# Reading a Nanobody Interface on the AlpA Regulatory Protein

The target is the prophage CP4-57 regulatory protein AlpA from Vibrionaceae; proteins of this family are small DNA-binding regulators of transcription. The binder is a nanobody, numbered sequentially along the chain shown. Every structure and every outcome below is computed, and none has been tested in an assay.

Target, AlpA: MFLSSPQSSLLRSAQAASVLGVSKATLYKHIQMGILPASIKMGPGSVAWLESELDAVISARIAGYSESDIKELVSQITAQRKLSFKEAK

Starting nanobody: DVQLVESGGGLVQPGGSLRLSCAASESNFGLSIMAWYRQGPGEQRELVAVITSNGKALYADSVKGRFTISRDNAKNMVYLLMSNLRPEDTAVYYCNRLGEKPWGQGTQVTVSS

Modelled complex:
């Protein structure tokens, strides 16, 4: 999955779920649990997921990171977005 | 694009130590989550260690307790101190922002008697 031609792209929910190999319902449940990064606001009524962030979580899962470490990683990914989002607009 | 240059690899005996370095060209590199990856012969690339922008370290189970990731934001450097090395640690080691491509050339670590 993360072994395919990697691209840093913006994914809508169906694409994000497909990259992760899960249903949309599971995607949202895992976000709620803190083990996947939440969507990024792109503007009014528009959200997306960064493929690079999803790939990072997949890589950590494959490397055997514990659930608590995955939650910590996701928390840090989200916090870093706030800095990057603020710098962009 | 950030250019990343890995160095510090070499040939070492089992039980030995090496310190890998990763130099970045951008001055704001300290705001990024940085990672070390490795790829052994015929293997898939795996995530070894992560260091957050505020310095918190996370490790793969296979290296926990043996490897230490650190950063020096003033020098735009990330390091991987590898101790008690084993033959299975033999790989090309790559540094990058977490989840980012493309990969640099990496630095070869070979653990062999």
């Amino acid at each position: 999955m993360f072994l395919s031609s990697p691209q840093s792209s913006l994914l809508r929910s169906a694409q994000a779920a497909s990259v992760l190999g899960v249903s949309k319902a599971t995607l949202y449940k895992h976000i709620q649990m803190g083990i996947l990064p939440a969507s990024i606001k792109m503007g009014p009524g528009s959200v997306a997921w960064l493929e690079s962030e999803l790939d990072a979580v997949i890589s950590a899962r494959i490397a055997g990171y514990s659930e608590s470490d995955i939650k910590e990683l996701v928390s840090q990914i989200t916090a870093q977005r706030k800095l990057s989002f603020k710098e962009a607009k | 694009d950030v250019q990343l240059v890995e160095s510090g690899g070499g040939l070492v005996q089992p039980g030995g130590s090496l310190r890998l370095s990763c130099a970045a060209s951008e001055s704001n590199f300290g705001l990024s989550i940085m990672a070390w990856y490795r790829q052994g012969p015929g293997e898939q690339r795996e995530l070894v260690a992560v260091i957050t922008s505020n310095g918190k370290a996370l490790y793969a189970d296979s290296v926990k307790g043996r490897f230490t990731i650190s950063r020096d934001n003033a020098k735009n450097m990330v390091y991987l101190l590898m101790s008690n090395l084993r033959p299975e640690d033999t790989a090309v080691y790559y540094c990058n922002r977490l989840g980012e491509k493309p990969w640099g050339q990496g630095t070869q670590v070979t653990v062999s008697s």

The starting design sits mainly on helical surface of the target, with the loop residues G64 and Y65 at one edge. Binder I33, in CDR1, lies against target Q76, I77 and Q80, and its backbone hydrogen-bonds to Q80. Framework residue L47 packs against target S59, A60 and Y65, while A60 of the binder also meets Y65. In CDR2, T52 rests on target Q76, L58 covers E72 and L73, and K56 forms a salt bridge with E72. Framework K64 pairs with target D69. In CDR3, L98 reaches A56, L73 and I77, and K101 forms a salt bridge with D55. The surface is thus mixed: greasy patches at I77, L73 and Y65, ringed by acidic and polar side chains.

**Candidate 1.** Three substitutions come together: L31K in CDR1, T52H in CDR2 and K101I in CDR3. In the starting design, L31 lightly touches target Q80 and E87, T52 packs on Q76, and K101 pairs with D55. Built from the starting design, this variant is predicted to be the weaker binder toward the target. The starting design stays the running best. The model settles on no reliable placement, so the new contacts cannot be read. One plausible factor is that isoleucine, being uncharged, cannot replace the lysine's salt bridge to D55, but the three changes are not separated.

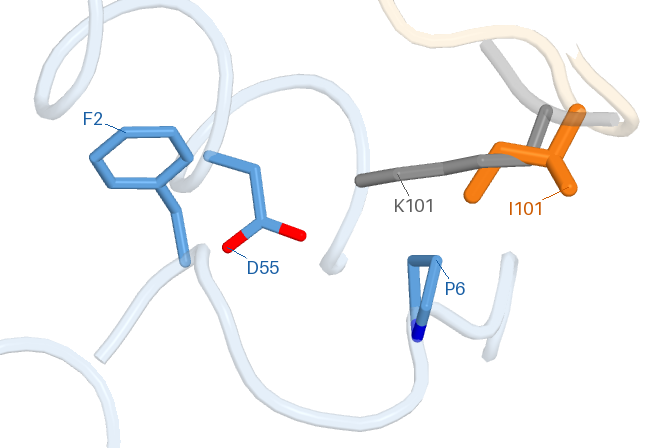
K101I, with the old side chain in gray, the new one in orange and target residues F2, P6 and D55 in blue; the variant is laid onto the earlier design's pose. These views use one predicted model apiece and draw its polar contacts as dashes; the text follows the consensus of the predictions, so the two can differ.

**Candidate 2.** The single substitution K101M again removes the CDR3 lysine that pairs with target D55. With K101M made, the binder is predicted to bind the target better, and the variant becomes the running best. M101 merely grazes target S5, and the salt bridge is gone. Elsewhere, the backbone of L47 gains a hydrogen bond to target Y65. The contacts do not really explain the gain; at most, they suggest that the D55 salt bridge is not indispensable in this version of the binder.

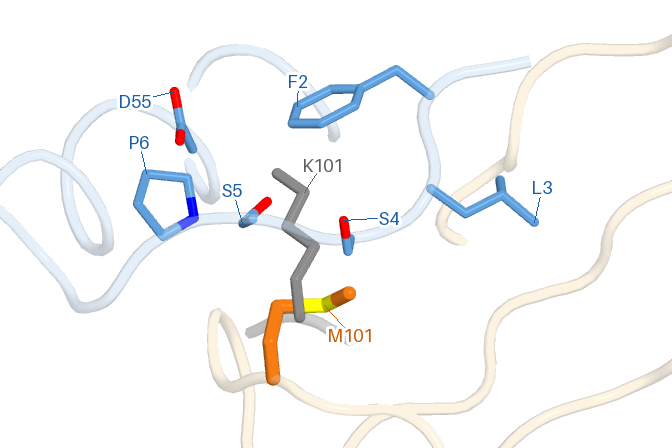
K101M, shown with target residues F2, L3, S4, S5, P6 and D55.

**Candidate 3.** S32K in CDR1 and G99P in CDR3 are made together. S32 lightly touches target Q80, and G99 has only slight contact with S52 and A56. Between this variant and the running best, the variant is predicted to bind tighter, and both substitutions are carried forward. K32 now forms a salt bridge with target E87, and P99 packs on S52. The backbone of L98 gains a hydrogen bond to Q80, though its side chain gives up L73 and I77, and binder A60 packs on Y65. Opposite charge at E87 and a fuller side chain at S52 are both plausible contributors; this pair alone cannot divide the credit.

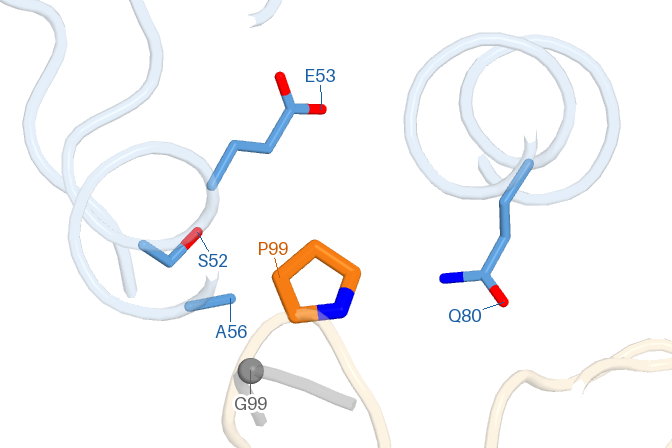
G99P, shown with target residues S52, E53, A56 and Q80.

**Candidate 4.** M101K restores the starting lysine at position 101, now alongside K32 and P99. M101 has no lasting contact with the target. The interface after M101K is predicted to be plausibly more stable, and the variant becomes the running best. K101 packs on target D55 and forms a salt bridge with it. Attraction between opposite charges is the likely reason. Since K101M also looked favorable earlier, the value of this lysine seems to depend on its surroundings.

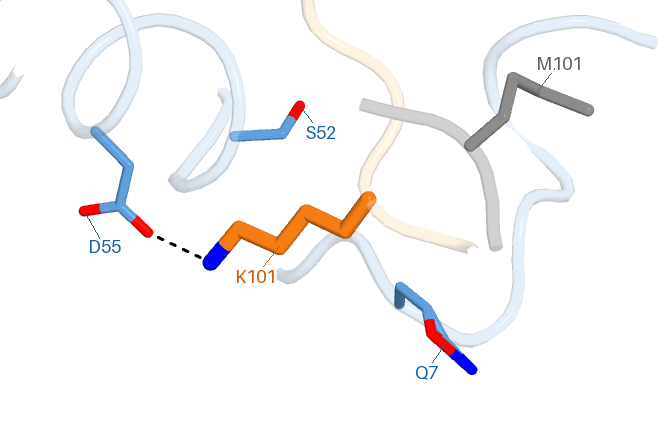
M101K, shown with target residues Q7, S52 and D55.

**Candidate 5.** P99K changes one CDR3 residue, a proline that packs on target S52 and E53. The P99K form of the binder is predicted to grip the target far less tightly, and the running best is unchanged. K99 lies against D55 instead. K32 gains a hydrogen bond to S84, but the backbone hydrogen bonds from L47 and A49 to Y65 disappear, as does the packing of V50 on Y65. A long, flexible, charged chain probably cannot replace the compact nonpolar contact that proline makes here.

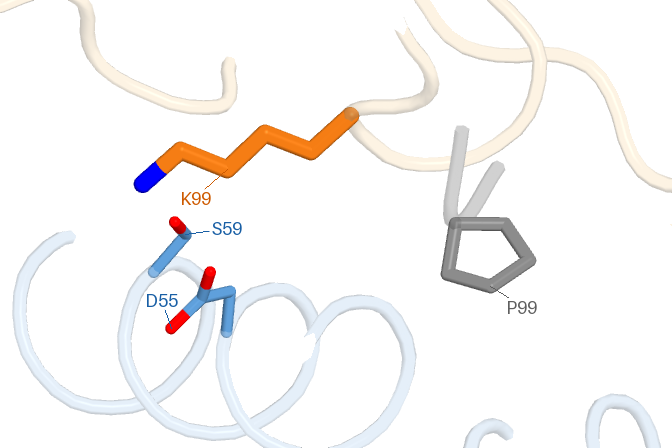
P99K, shown with target residues D55 and S59; the old binder is laid onto the new pose.

**Candidate 6.** T52Y in CDR2 is joined by K101S in CDR3. T52 packs on target Q76; K101 packs on D55 and forms its salt bridge there. What happens to predicted binding with this pair is that it goes down, by a large margin, and the running best stands. Y52 gains contact with E72 and L73 as well as Q76, and its side chain hydrogen-bonds to the backbone of L73. S101, however, just brushes P6, and the backbone hydrogen bonds from L47, V48 and A49 to Y65 are lost. The added tyrosine contacts evidently do not compensate for the rest, and serine has no charge with which to hold D55.

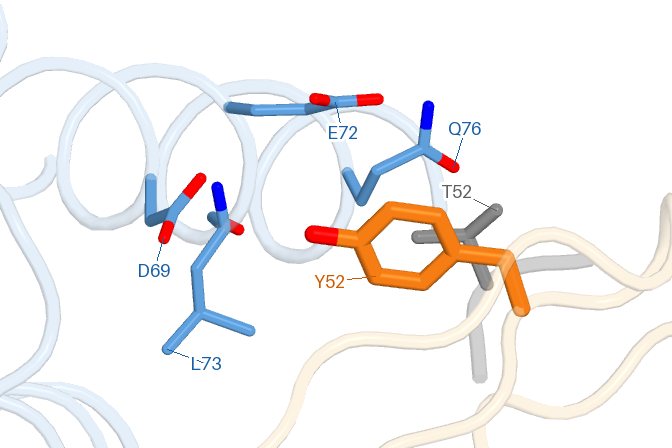
T52Y, shown with target residues D69, E72, L73 and Q76.

**Candidate 7.** L58I in CDR2 and P99N in CDR3 are combined. L58 packs on target Y65, D69 and L73, while P99 packs on S52 and E53. Built from the running best, the variant is predicted to be much the weaker binder toward the target, and it is set aside. Its placement is too uncertain for contacts to be described. Isoleucine is as greasy as leucine but differently shaped, and asparagine is polar where proline is not; either change could matter.

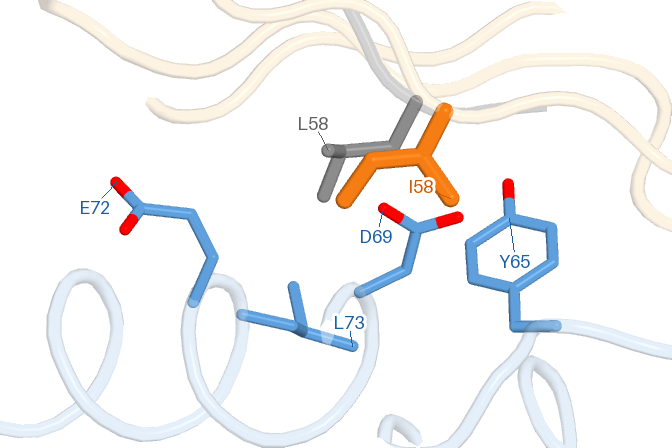
L58I, shown with target residues Y65, D69, E72 and L73.

**Candidate 8.** N28I in CDR1 accompanies P99G in CDR3. N28 packs on target E87, and P99 on S52 and E53. With both made, the binder is predicted to bind the target far worse, so neither is kept. I28 retains a faint touch on E87, and G99 one on S52. K32 packs on Q80 and hydrogen-bonds to S84, but the backbone hydrogen bond from L98 to Q80 and the salt bridge from K101 to D55 are both lost. Glycine has no side chain with which to fill the space proline occupied, a likely part of the loss.

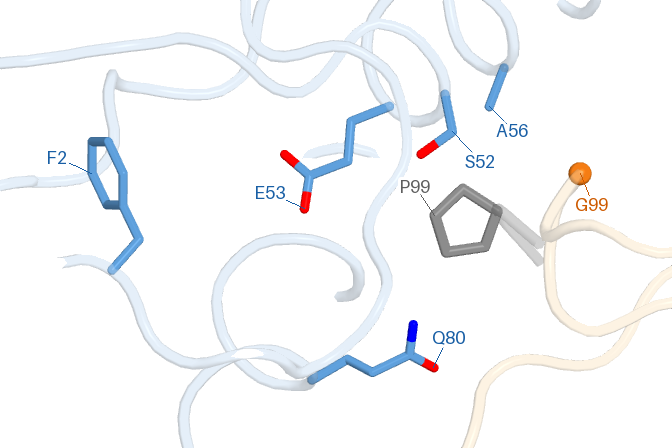
P99G, shown with target residues F2, S52, E53, A56 and Q80.

**Candidate 9.** K56R exchanges one positively charged CDR2 residue for another. K56 packs on target E72. Between the K56R variant and the running best, binding is predicted to be about the same, and the running best is retained. R56 still packs on E72 and also forms a salt bridge with it. Because both side chains carry a positive charge, either probably suits this acidic neighbor.

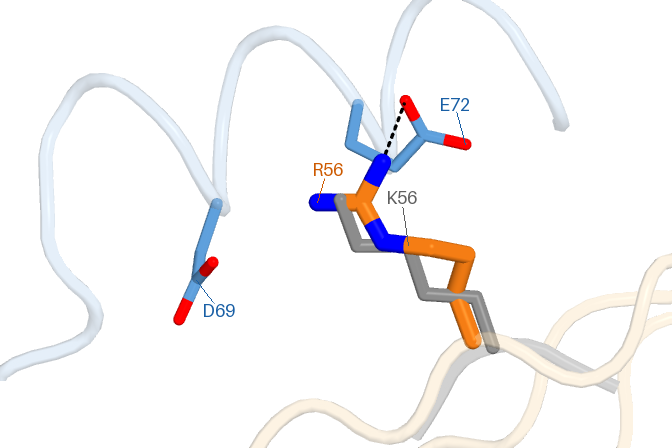
K56R, shown with target residues D69 and E72.

**Candidate 10.** Three substitutions are made: K56E in CDR2, with P99R and P102H in CDR3. K56 packs on target E72, P99 on S52 and E53, and P102 has slight contact with Q7. The interface after these changes is predicted to be much less stable, and the running best does not change. No dependable arrangement of the complex emerges. Glutamate at position 56 would set negative charge near negative E72, a reasonable suspect, though the set does not isolate it.

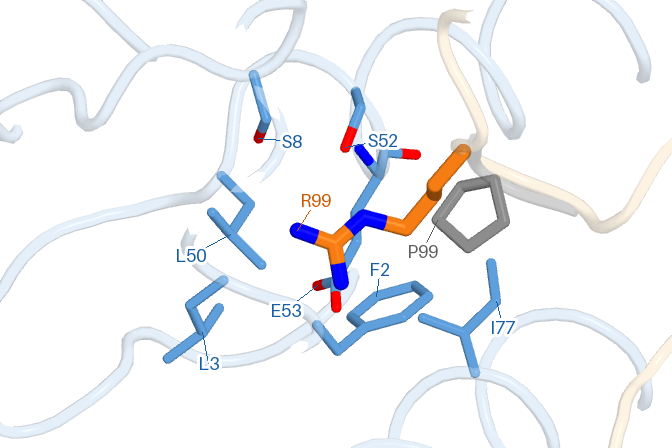
P99R, shown with target residues F2, L3, S8, L50, S52, E53 and I77; the variant is laid onto the earlier design's pose.

**Candidate 11.** N28I and K32G both fall in CDR1. N28 packs on target E87, while K32 lightly touches Q80 and S84. The doubly substituted binder is predicted to grip the target about as tightly as before, and the running best stays in place. I28 makes no lasting contact, and G32 only skims Q80. Contacts at this edge are thin to begin with, so losing them probably costs little.

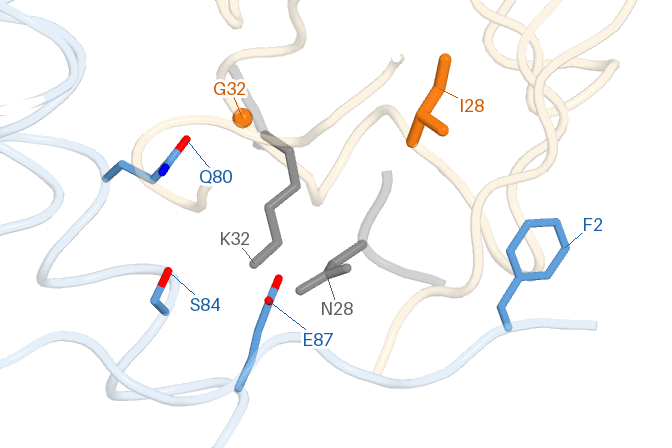
K32G and N28I, shown with target residues F2, Q80, S84 and E87.

**Candidate 12.** Y59T shortens a CDR2 side chain that lightly touches target Y65 and D69. What happens to predicted binding with Y59T is that it stays roughly put, and the substitution is not carried forward. T59 makes the same slight contacts, while neighboring L58 gains packing on E72. The tyrosine ring seems to have been doing little here.

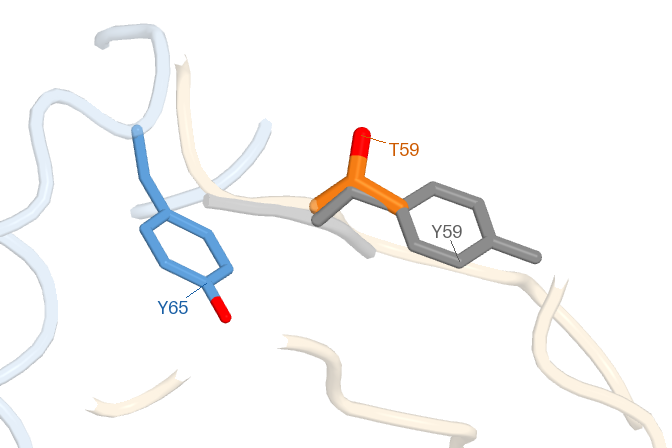
Y59T, shown with target residue Y65.

**Candidate 13.** G30R in CDR1 is combined with S53L and N54D in CDR2. G30 has no lasting target contact, and S53 and N54 each only brush Q76. Built from the running best, this variant is predicted to be the stronger binder toward the target, and all three substitutions are carried forward. L53 packs on Q76 and Q80, and its backbone hydrogen-bonds to Q76. L58 gains packing on E72. R30 still touches nothing lasting, and D54 lies near E72, which has the same charge. The larger nonpolar surface of L53 is the most visible gain, but the credit remains shared.

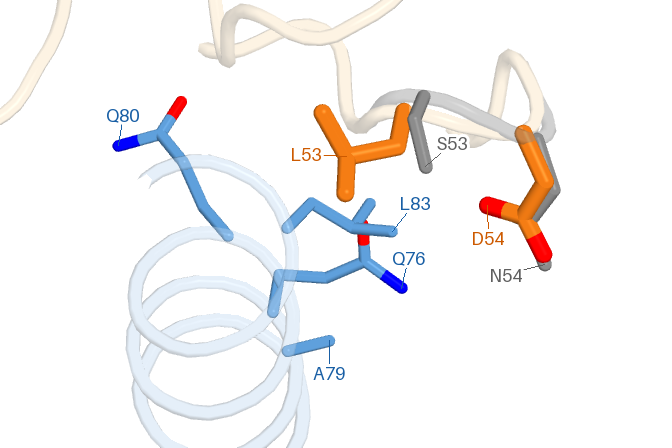
S53L and N54D, shown with target residues Q76, A79, Q80 and L83.

**Candidate 14.** I33E alters the CDR1 residue that packs on target Q76, I77 and Q80 and hydrogen-bonds through its backbone to Q80. With I33E made, the binder is predicted to bind the target far worse, and the running best holds. The complex no longer has a trustworthy modelled placement. A negative charge is likely a poor substitute for a greasy side chain against I77.

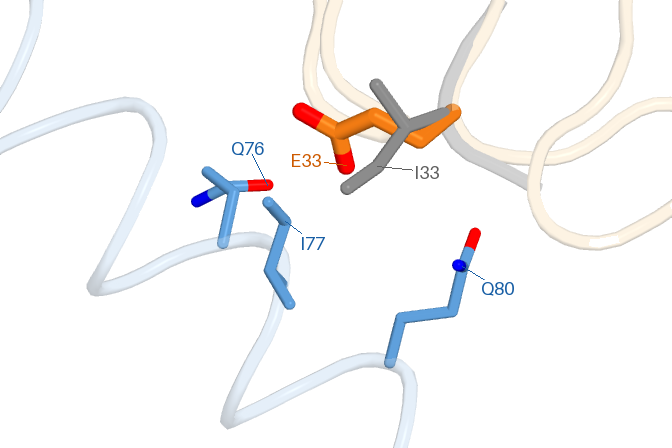
I33E, shown with target residues Q76, I77 and Q80; the variant is laid onto the earlier design's pose.

**Candidate 15.** V50F, L53S and L58H all fall in CDR2. V50 packs on target Y65; L53 packs on Q76 and Q80, with its backbone bonded to Q76; L58 covers Y65, D69, E72 and L73. Between this variant and the running best, the variant is predicted to bind weaker, and it is not adopted. F50 adds L73 to its Y65 contact, and H58 hydrogen-bonds to D69 while packing on Y65 and E72. L31 reaches L83, and the backbone of binder A60 bonds to Y65. Yet S53 only brushes Q76, H58 gives up L73, and K56 no longer packs on E72. Lost nonpolar contact at 53 and 58 may outweigh the gains.

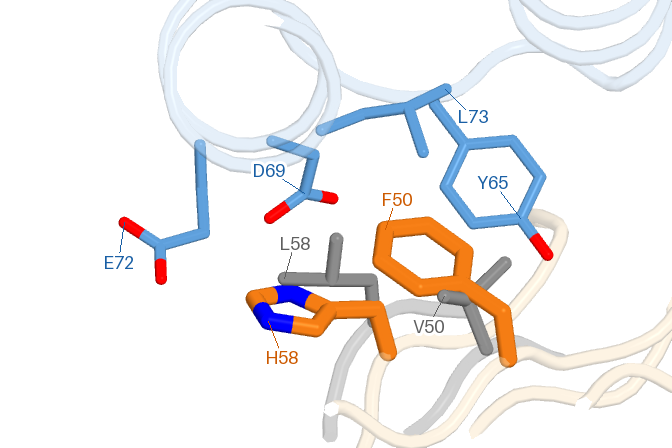
L58H and V50F, shown with target residues Y65, D69, E72 and L73.

**Candidate 16.** L53S and D54N in CDR2 are joined by P99A in CDR3. L53 packs on target Q76 and Q80 with a backbone hydrogen bond to Q76, D54 sits near like-charged E72, and P99 packs on S52 and E53. The interface after these changes is predicted to be plausibly less stable, and the running best remains. S53 and N54 only brush Q76, and A99 keeps S52 but not E53. L98 packs on A56 and I77 while losing its backbone hydrogen bond to Q80. Smaller side chains at 53 and 99 cover less of the target, a likely but unseparated cause.

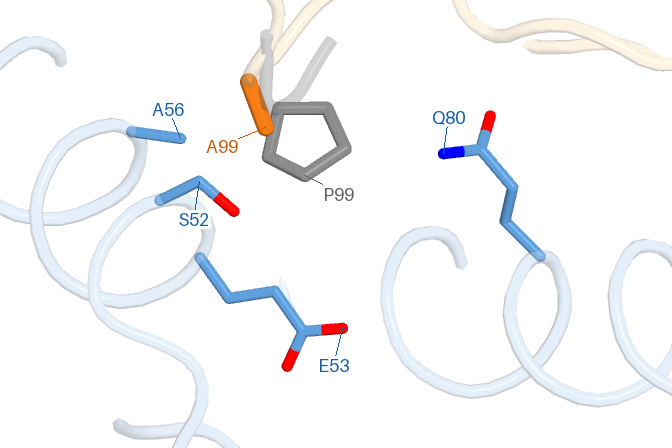
P99A, shown with target residues S52, E53, A56 and Q80.

**Candidate 17.** I33L in CDR1 comes with K56N and L58P in CDR2. I33 packs on target Q76, I77 and Q80, K56 on E72, and L58 on Y65, D69, E72 and L73. The triply substituted binder is predicted to grip the target far less tightly, and none of the three is kept. L33 preserves every contact of I33, including the backbone hydrogen bond to Q80. N56 hydrogen-bonds to E72. P58 keeps Y65 and D69, with a backbone hydrogen bond to Y65, but loses E72 and L73, and binder A60 no longer packs on Y65. The visible losses therefore point toward CDR2 rather than position 33.

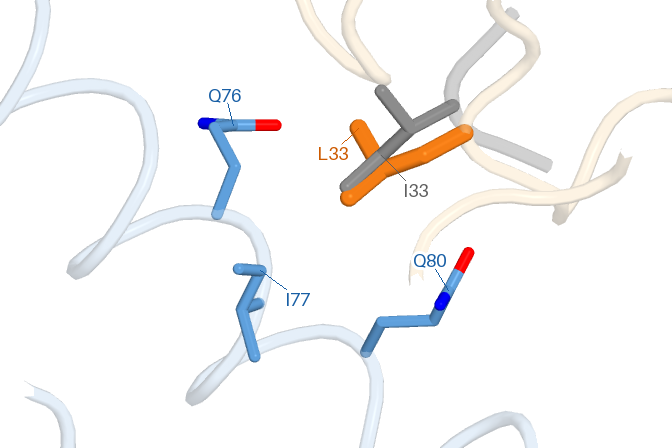
I33L, shown with target residues Q76, I77 and Q80.

**Candidate 18.** K32T replaces a CDR1 lysine that lightly touches target Q80 and S84. What happens to predicted binding with K32T is that it stays about where it was, and the running best is kept. T32 retains a slight touch on Q80. As with K32G, little contact was at stake, which probably explains the small effect.

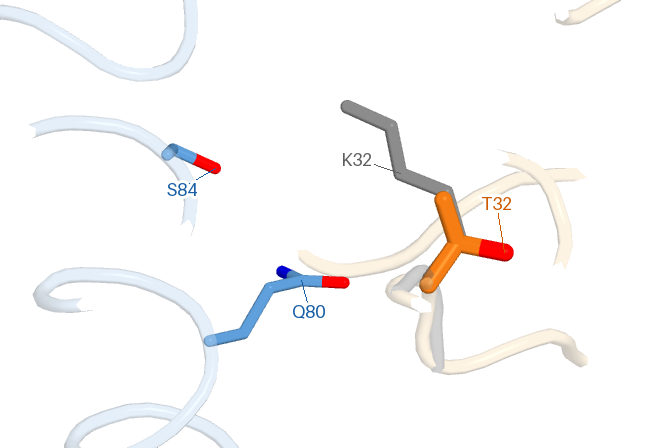
K32T, shown with target residues Q80 and S84.

The overall best is candidate 13, which differs from the starting design by G30R, S32K, S53L, N54D and G99P. It is predicted to bind far better than the start, with a confidently modelled interface.

Final nanobody: DVQLVESGGGLVQPGGSLRLSCAASESNFRLKIMAWYRQGPGEQRELVAVITLDGKALYADSVKGRFTISRDNAKNMVYLLMSNLRPEDTAVYYCNRLPEKPWGQGTQVTVSS

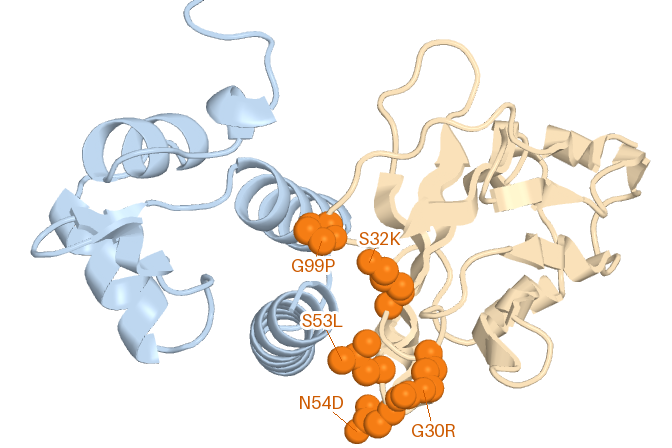
The whole final complex, with the target in pale blue, the binder in pale orange and the side chains that differ from the start as orange spheres.

**What this target wants from a binder.** The predictions favor a greasy core with matched charge around it. Position 33 needs a nonpolar side chain against target Q76, I77 and Q80: glutamate alone is predicted to be very costly, while leucine keeps the contacts, though it was tried only in a losing set. Position 99 favors proline against S52 and E53. Lysine alone is far worse there, and glycine, alanine, asparagine and arginine all appear in weaker combinations. Leucine at 58, spanning Y65 to L73, and leucine at 53, on Q76 and Q80, also look valuable, but their replacements were never tested alone.

Position 56 suits a positive charge beside E72, with lysine and arginine nearly equal; glutamate and asparagine occur only in losing sets. Lysine at 101 can pair with D55, but its benefit depends on context, since methionine was favored in an earlier background. Threonine at 52 is best left alone for now, as both replacements came in weaker sets. The backbone hydrogen bonds of L47, V48 and A49 to Y65 also deserve protection, since variants that lose them fare badly. Positions 28, 32 and 59 appear more forgiving. What to avoid, on these predictions, is charge against I77, negative charge facing E72, and any trade of compact nonpolar contact at 99 for a longer or more polar chain.